Scientist: The target is a bacterial DUF1844 domain-containing protein.

Target sequence: MEAPEKASQEEPREKKTAASAGLPEISFSAFVISLSTQALMHLGEIANPLSGKVETDIPVAKQLIDIIGVLREKTRGNLDSGEEKLMDDVLFDLRMRYVEAVKKK

Starting minibinder: SVNYNDLLTMAAIYMLYKNAIENGEPLGRIIRIGKHLLPVLKKNLSGEQKKMAEKIFKAFDKVEKGPSDELEKEALELAKELYEDIKEEVKSQ

Structure prediction before any mutation:
């Protein structure tokens, strides 16, 4: 009558369900990090490590920060705790640095 | 193997930390961010670079738990070493 589903299933289904609530953790975090480091470079906070030049472009940095903000909202409820902490820490840091960069003008 | 994005990630870890120390800024958030970035960076590292990333993570953890000039400098030198190693590898490609 009742199908015993718990004993015959491997763990992938539960972990797949948690991961499938959003993008794969590795791929999403790497994507956010790529955007964040480009924003830092355009804020003038890090030099381009190959050219050695500071490539400040505040409007581009703002655009990248805003994109990350949109991602934060669109992924709400679909991130694991590590991904949430990454997003929140990165956005706070970038926004603070943006405000400071605008003040120096 | 490492790519430009890996280099830029390590540049962020090293340069933000270095700048915070030089300016006397609080290290808590920068260390937290670095500890987020290092595991992701590690996935593209191999061999000795992976071990260096693990050492940096542990050094950041020590600074976070009980900062001192010696611990802060130790973490900075480890971060610098991995950054220069990755930069050299990417430039050789």
């Amino acid at each position: 009558m009742e199908a015993p589903e718990k004993a015959s299933q491997e763990e992938p289904r539960e972990k797949k369900t948690a991961a499938s609530a959003g993008l794969p953790e590795i791929s999403f975090s790497a994507f956010v990090i790529s955007l964040s480091t480009q924003a830092l470079m355009h804020l003038g906070e890090i030099a381009n490590p190959l050219s050695g030049k500071v490539e400040t472009d505040i409007p581009v940095a703002k655009q990248l920060i805003d994109i990350i903000g949109v991602l934060r909202e669109k992924t709400r409820g679909n991130l694991d705790s590590g991904e949430e902490k990454l997003m929140d820490d990165v956005l706070f840091d970038l926004r603070m640095r943006y405000v400071e960069a605008v003040k120096k003008k | 193997s490492v790519n430009y994005n890996d280099l830029l990630t390590m540049a962020a870890i090293y340069m933000l930390y270095k700048n915070a120390i030089e300016n006397g800024e609080p290290l808590g958030r920068i260390i937290r961010i670095g500890k987020h970035l290092l595991p992701v960076l590690k996935k593209n590292l191999s061999g000795e670079q992976k071990k260096m990333a693990e050492k940096i993570f542990k050094a950041f953890d020590k600074v976070e738990k009980g900062p001192s000039d010696e611990l802060e400098k130790e973490a900075l030198e480890l971060a610098k070493e991995l950054y220069e190693d990755i930069k050299e590898e990417v430039k050789s490609q």

All structures and binding effects here are computed, and none is measured.

What does A12W+R32E+H36T do to the starting binder, our reference?

Colleague: Binder A12 grazes target T37, L40 and I46. Binder R32 forms a salt bridge with target D89, while binder H36 hydrogen-bonds to D89 and rests against target K85 and L86. This design is expected to be a weaker binder. The tryptophan meets target I33 and T37, but the pose shifts and both bonds to D89 disappear. Replacing that acid's partners with another acid and a short threonine probably contributes.

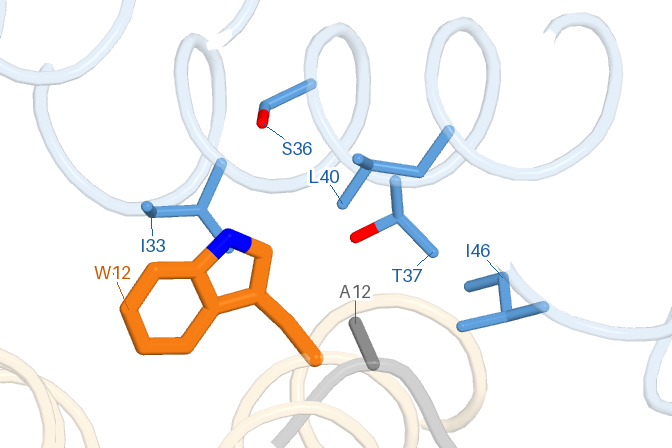
A12W near target I33, T37, L40 and I46, with the old side chain gray, the new one orange and target residues blue. Only one of the repeated predictions is pictured each time, with dashes for its possible hydrogen bonds; a bond that most other predictions lack is treated as absent in the text.

Scientist: What about N5D+R29Q?

Colleague: Binder N5 brushes target S34. Binder R29 lies along target F92, D93 and M96, pairing its charge with D93. The prediction is a weaker binder. The aspartate gains a hydrogen bond to S34, but the glutamine loses M96 and trades the salt bridge for a hydrogen bond. Arginine's reach and charge may be missed.

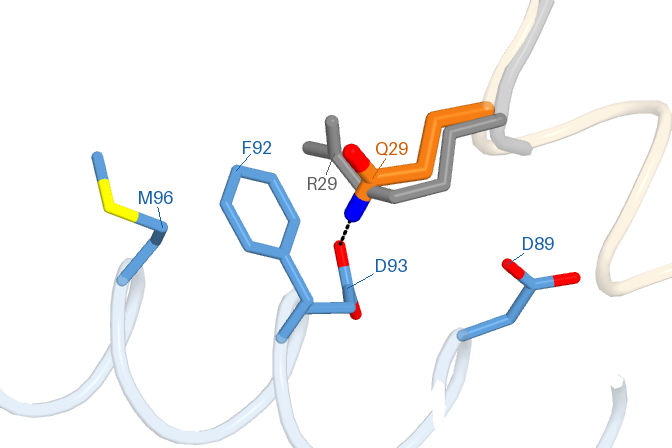
R29Q beside target F92, D93 and M96.

Scientist: And L8F+V40I+K91N?

Colleague: On the binder's first helix, L8 nestles among target T37, Q38, I46 and P49. On its second, V40 meets target A30 and I33, and on its fourth, K91 skims target L50. We expect a much weaker binder. The phenylalanine leaves Q38 and I46 for target M41 and L50, the isoleucine loses A30, and the asparagine makes no lasting contact. Extra bulk may disturb the fit, though the three effects can't be separated.

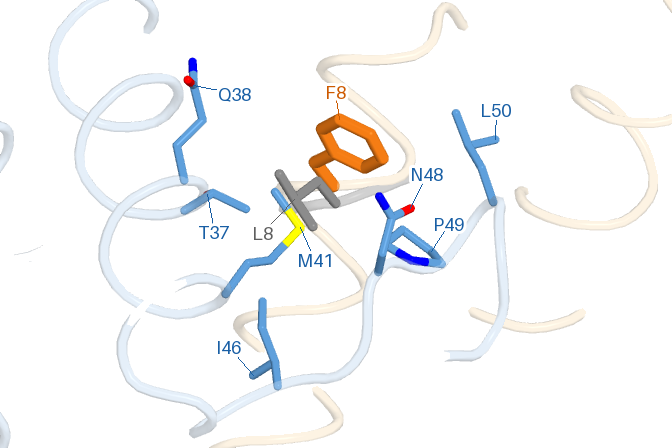
L8F among target T37, Q38, M41, I46, P49 and L50.

Scientist: How does A12E+R29N+L37M compare?

Colleague: It replaces the binder's lightly engaged A12, the R29 that pairs with target D93, and L37, which leans on target I33. Predicted binding is about unchanged, so the reference stays. The glutamate hydrogen-bonds to target S36 and T37, the asparagine bonds to the backbone of target D89, and the methionine spreads across target S29, A30 and I33. These gains may offset the lost salt bridge.

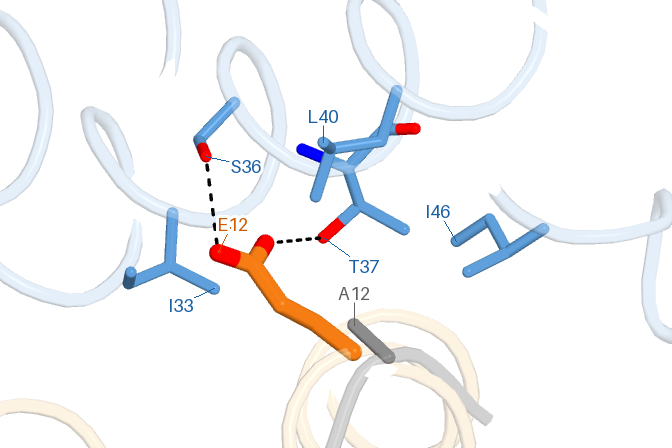
A12E near target S36, T37 and L40.

Scientist: What happens with A12G+R32I?

Colleague: Binder A12 gives up its methyl group near target T37, L40 and I46, and binder R32 its charge beside target D89. The result is expected to be a far weaker binder. No reliable pose emerges, so there are no new contacts to interpret. Glycine tends to loosen helices, and isoleucine cannot form a salt bridge, so either could matter.

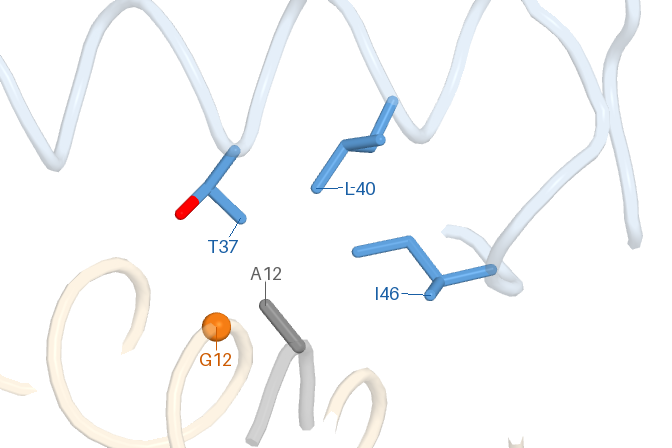
The site of A12G, with target T37, L40 and I46.

Scientist: And H36F+V40S?

Colleague: Binder H36 touches target K85, L86 and D89, while binder V40 covers target A30 and I33. Here too the prediction is a much weaker binder. The phenylalanine reaches target G82 and L86 but cannot hydrogen-bond to D89, and the serine disengages. The likely cost is losing a polar anchor and a hydrophobic contact together.

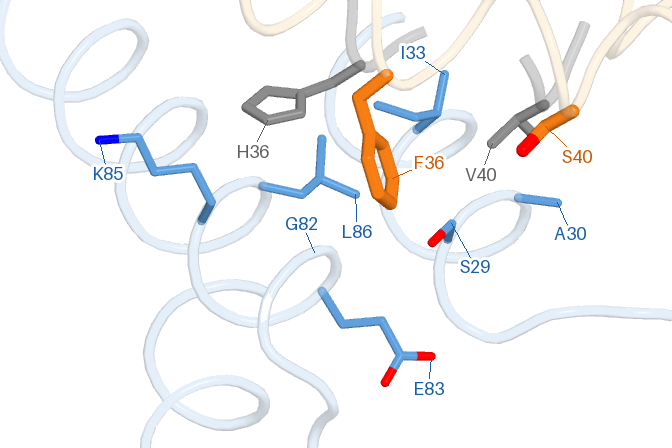
H36F+V40S, with target A30, I33, G82, K85 and L86.

Scientist: What does L7I+L8Q do?

Colleague: Binder L7 rests on P49 and L50 in a target loop, and binder L8 spans that loop and the helix carrying target T37 and Q38. A far weaker binder is expected. The isoleucine keeps only P49 and the glutamine only T37. A polar amide probably suits this largely hydrophobic site poorly.

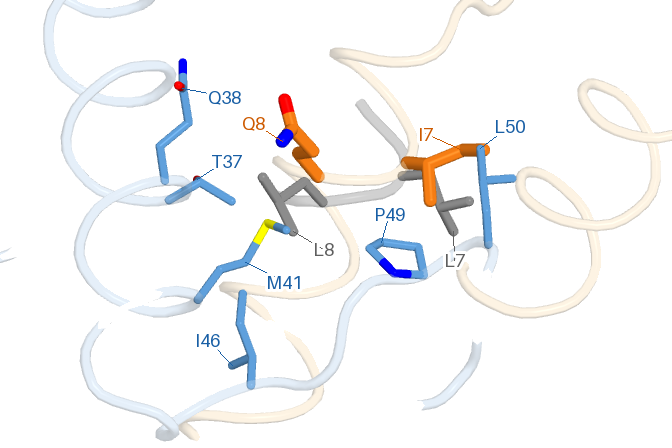
L7I+L8Q near target T37, Q38, I46, P49 and L50.

Scientist: How about L37F+V40R?

Colleague: Both binder residues touch target I33, and V40 also meets target A30. This is predicted to be a much weaker binder. The phenylalanine adds target S29 and L86, but the arginine abandons A30 and I33 for S29, and binder L8 loses contacts too. I suspect the long, charged arginine, since the larger isoleucine and polar serine at that position also accompany large predicted losses.

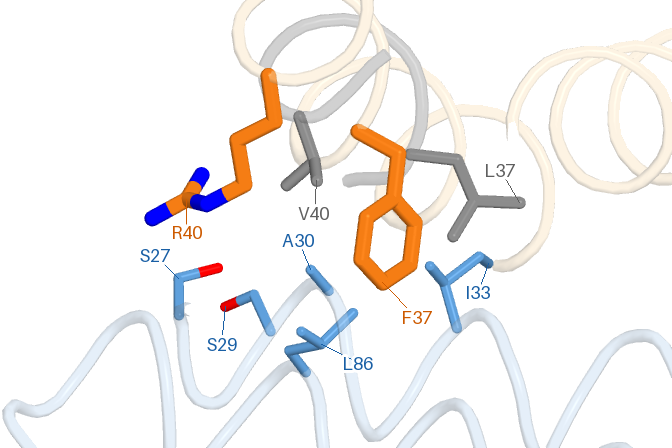
L37F+V40R, with target S29, A30, I33 and L86.

Scientist: What about M15Y+L37F+E77K?

Colleague: Binder M15 lies against target I46, binder L37 against target I33, and binder E77 has no regular partner on the target. This design is expected to be a stronger binder, and it becomes the reference with all three changes. The phenylalanine bridges target I33, L86 and V90, while the tyrosine only brushes I46 and the lysine stays clear. Broader hydrophobic coverage by the phenylalanine, this time with binder V40 intact, is a plausible reason, though its effect isn't isolated.

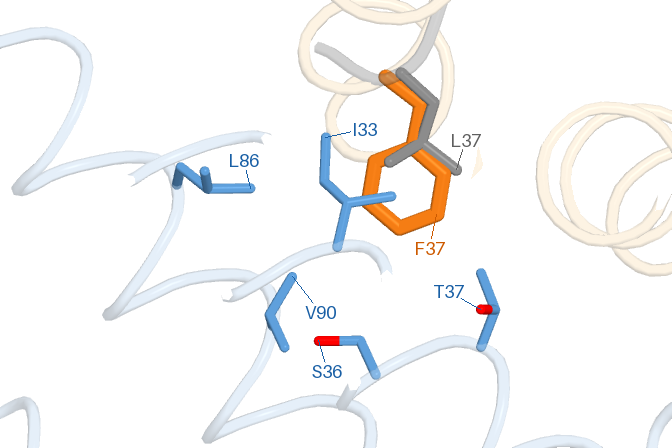
L37F among target I33, T37, L86 and V90.

Scientist: From that reference, what does Y4R+L8F+E54P give?

Colleague: Binder Y4 hydrogen-bonds to target N48 and lies over target P49 and L50. Binder L8 now touches target M41 alongside its earlier partners, and binder E54 is off the interface. We expect roughly equal binding, so nothing carries forward. The arginine keeps only L50, the phenylalanine meets M41, P49 and L50, and the proline remains uninvolved. The contacts don't explain why these losses are tolerated, but L8F evidently need not be costly in every setting.

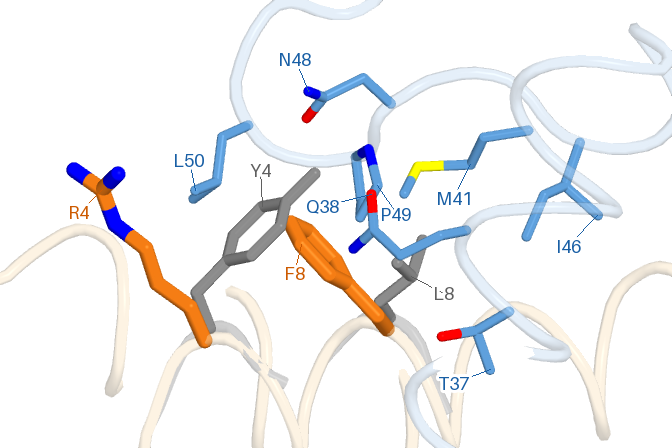
Y4R+L8F near target M41, N48, P49 and L50.

Scientist: And L7A+Q49R?

Colleague: Binder L7 covers target P49 and L50, while binder Q49, on the third helix, has no consistent target contact. A stronger binder is expected, and both changes enter the reference. The alanine keeps P49 and the arginine stays off the target. Binder A11 moves from P49 to target I46, binder Y15 settles against I46, and binder F37 adds target T37. The smaller side chain may let the first helix seat differently, although an indirect effect of the arginine is possible.

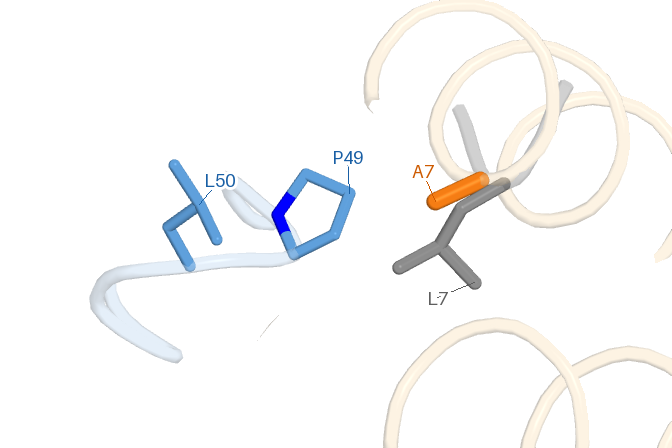
L7A beside target P49 and L50.

Scientist: What comes of L8N+R29F+R32K?

Colleague: Binder L8 sits among target T37, Q38, M41, I46 and P49, and binder R29 and R32 pair with target D93 and D89, respectively. The expectation is a far weaker binder, with no trustworthy placement on the target. Lysine preserves one charge, but making position 8 polar while removing the other charge probably undermines both contact helices.

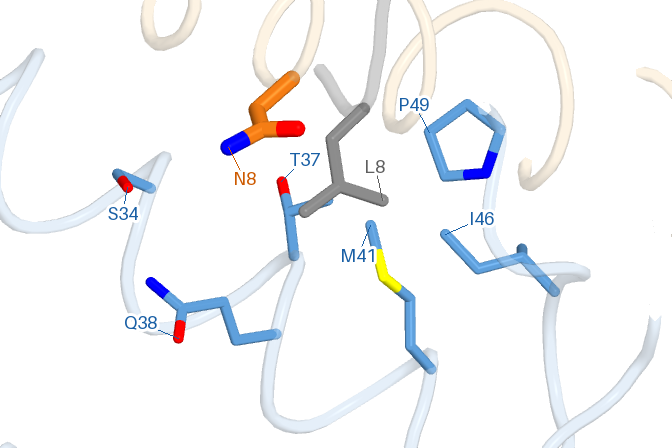
The site of L8N, with target T37, Q38, M41, I46 and P49.

Scientist: And T9W+A12Y+I33W?

Colleague: Binder T9 grazes target I33 and T37, and binder A12 grazes target T37, L40 and I46. The binder's own I33 rests against target D93. This is expected to be a much weaker binder, again without a dependable pose. Three large aromatic side chains may crowd the interface, but that is a guess from their size.

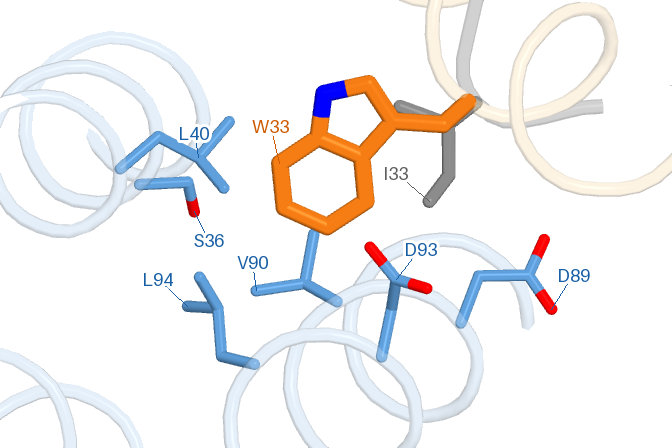
The site of I33W, with target D89, V90 and D93.

Scientist: How does I33L+F37Y+V90R fare?

Colleague: Binder I33 touches target D93, binder F37 contacts target I33, T37, L86 and V90, and the binder's V90 skims target L50. A weaker binder is predicted. The leucine adds target D89 and V90, and the arginine still only skims L50. The tyrosine hydrogen-bonds to target S36 but loses target L86 and V90. Its hydroxyl may draw the ring away from a useful hydrophobic patch.

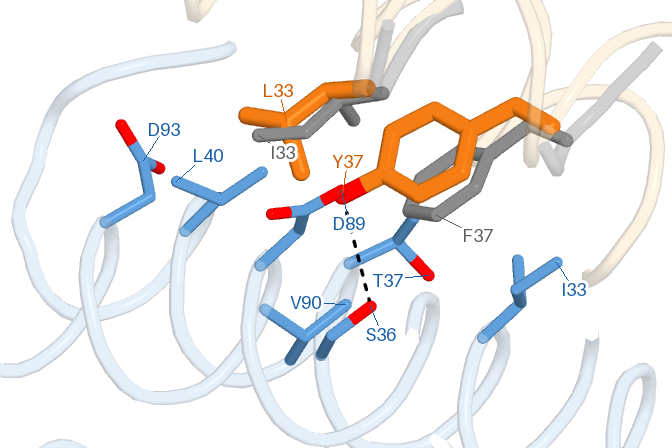
I33L+F37Y near target I33, S36, T37, D89, V90 and D93.

Scientist: What about Y4F+N5D+Y83F?

Colleague: Binder Y4 donates or accepts a hydrogen bond at target N48, binder N5 lies near target S34, and binder Y83 lightly meets target A47 and P49. It is expected to bind about as well as the reference, which stays. The ring at position 4 retains target N48, P49 and L50 without the hydrogen bond, the aspartate bonds to S34, and the ring at 83 brushes P49. Either the hydroxyls matter little or the new bond compensates.

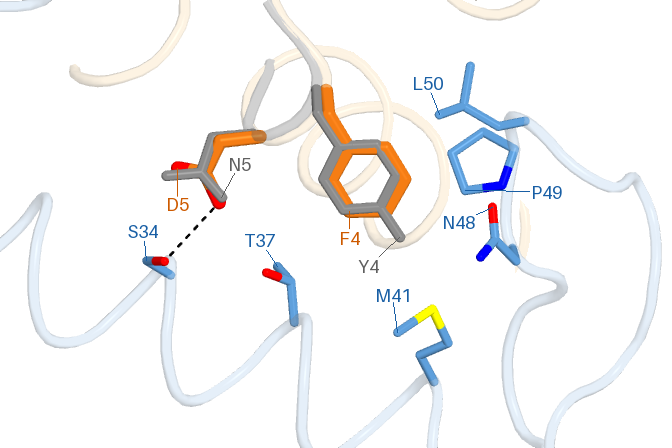
Y4F+N5D, with target S34, N48, P49 and L50.

Scientist: And N3A+R32W?

Colleague: Binder N3 is in a loop off the interface, and binder R32 holds the salt bridge to target D89. We expect a much weaker binder. The alanine stays clear, while the tryptophan spreads over target D89, V90 and D93. Binder R29 and I33 lose packing against D93. The ring probably displaces its neighbors as well as removing a charge suited to this acidic surface.

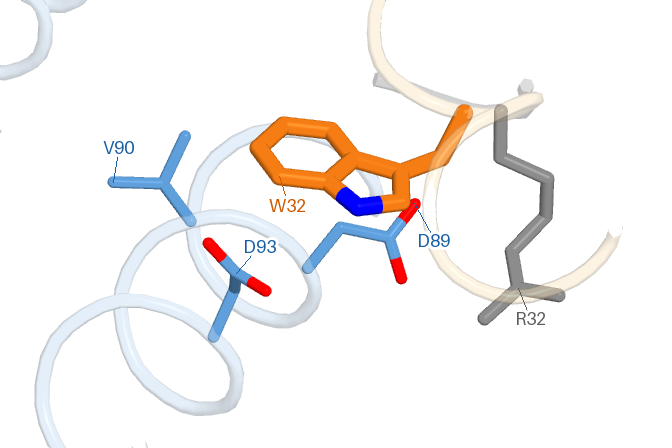
R32W beside target D89, V90 and D93.

Scientist: What does N5V+V90Y do?

Colleague: Binder N5 and V90 make only glancing contact, with target S34 and L50, respectively. The design is expected to be a weaker binder. The valine presses against S34 and the tyrosine against target P49 and L50, but binder K87 and K91 lose their hold on that loop, and binder Y4 its hydrogen bond to target N48. The new ring may disrupt more than it adds.

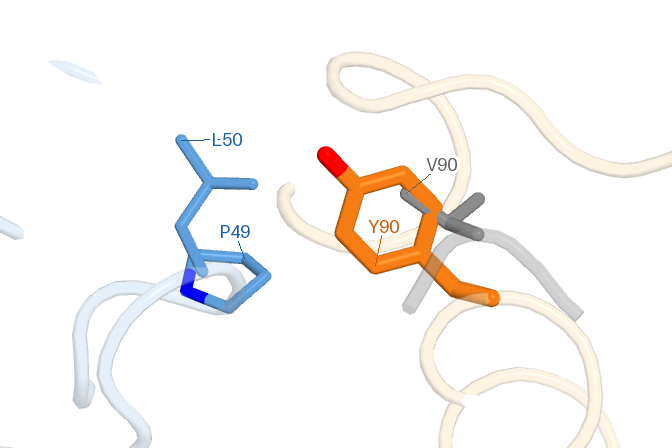
V90Y next to target P49 and L50.

Scientist: And L8V+L16M+R32N?

Colleague: Binder L8 fills the site between target T37 and P49, binder L16 meets target L40, and binder R32 pairs with target D89. The prediction is a weaker binder. The methionine keeps L40 and adds target R97, but the shorter valine loses target Q38 and I46, and the asparagine offers D89 only a hydrogen bond. Less reach and less charge could both contribute.

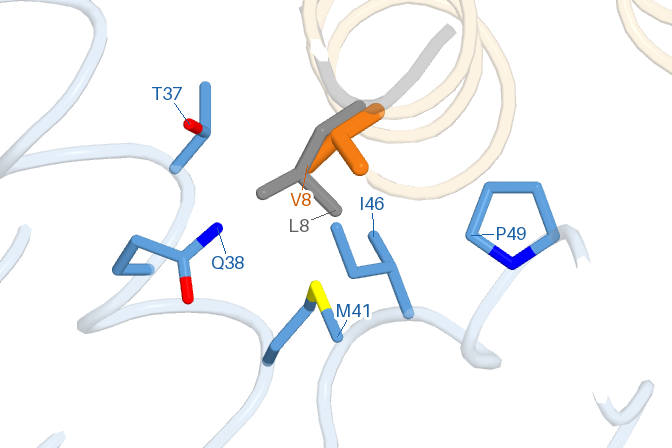
L8V among target T37, Q38, M41, I46 and P49.

Scientist: Which design comes out best overall?

Colleague: The reference carrying L7A+M15Y+L37F+Q49R+E77K. It is expected to be a much stronger binder than the starting design, and its interface is predicted with confidence.

Final sequence: SVNYNDALTMAAIYYLYKNAIENGEPLGRIIRIGKHFLPVLKKNLSGERKKMAEKIFKAFDKVEKGPSDELEKEALKLAKELYEDIKEEVKSQ

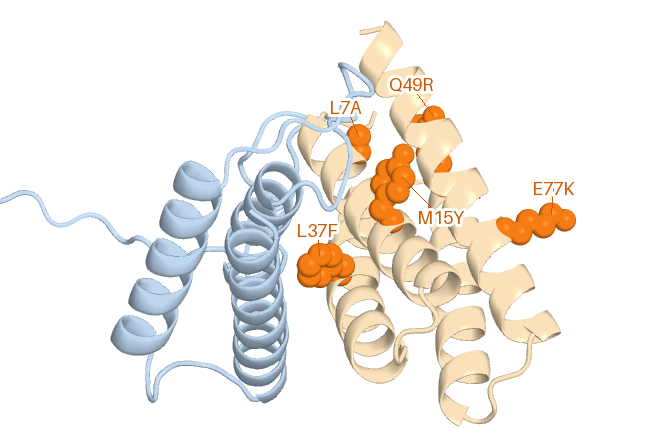
The whole final complex, with the target pale blue, the binder pale orange and side chains that differ from the start shown as orange spheres.

Scientist: So what does this target want from a binder?

Colleague: The predictions favor hydrophobic coverage paired with partners for the target's acids. On the binder's first helix, that means leucine at 8 between target T37 and P49, a ring at 4 over the target's N48 to L50 loop, and possibly a small residue at 7. Binder A11 and Y15 cover target I46, and binder L16 covers target L40.

On the second helix, they favor phenylalanine at 37 against target I33, L86 and V90, and valine at 40 against target A30 and I33. Arginine at 32 and histidine at 36 serve target D89. Arginine at 29 serves target D93, though it seems more replaceable.

Most of this is inferred from combined changes. With that caution, the predictions argue against polar residues at binder positions 8 and 40, against replacing the partners of target D89, and against bulky aromatics at binder positions 12, 32, 33 and 90, even where they add contacts.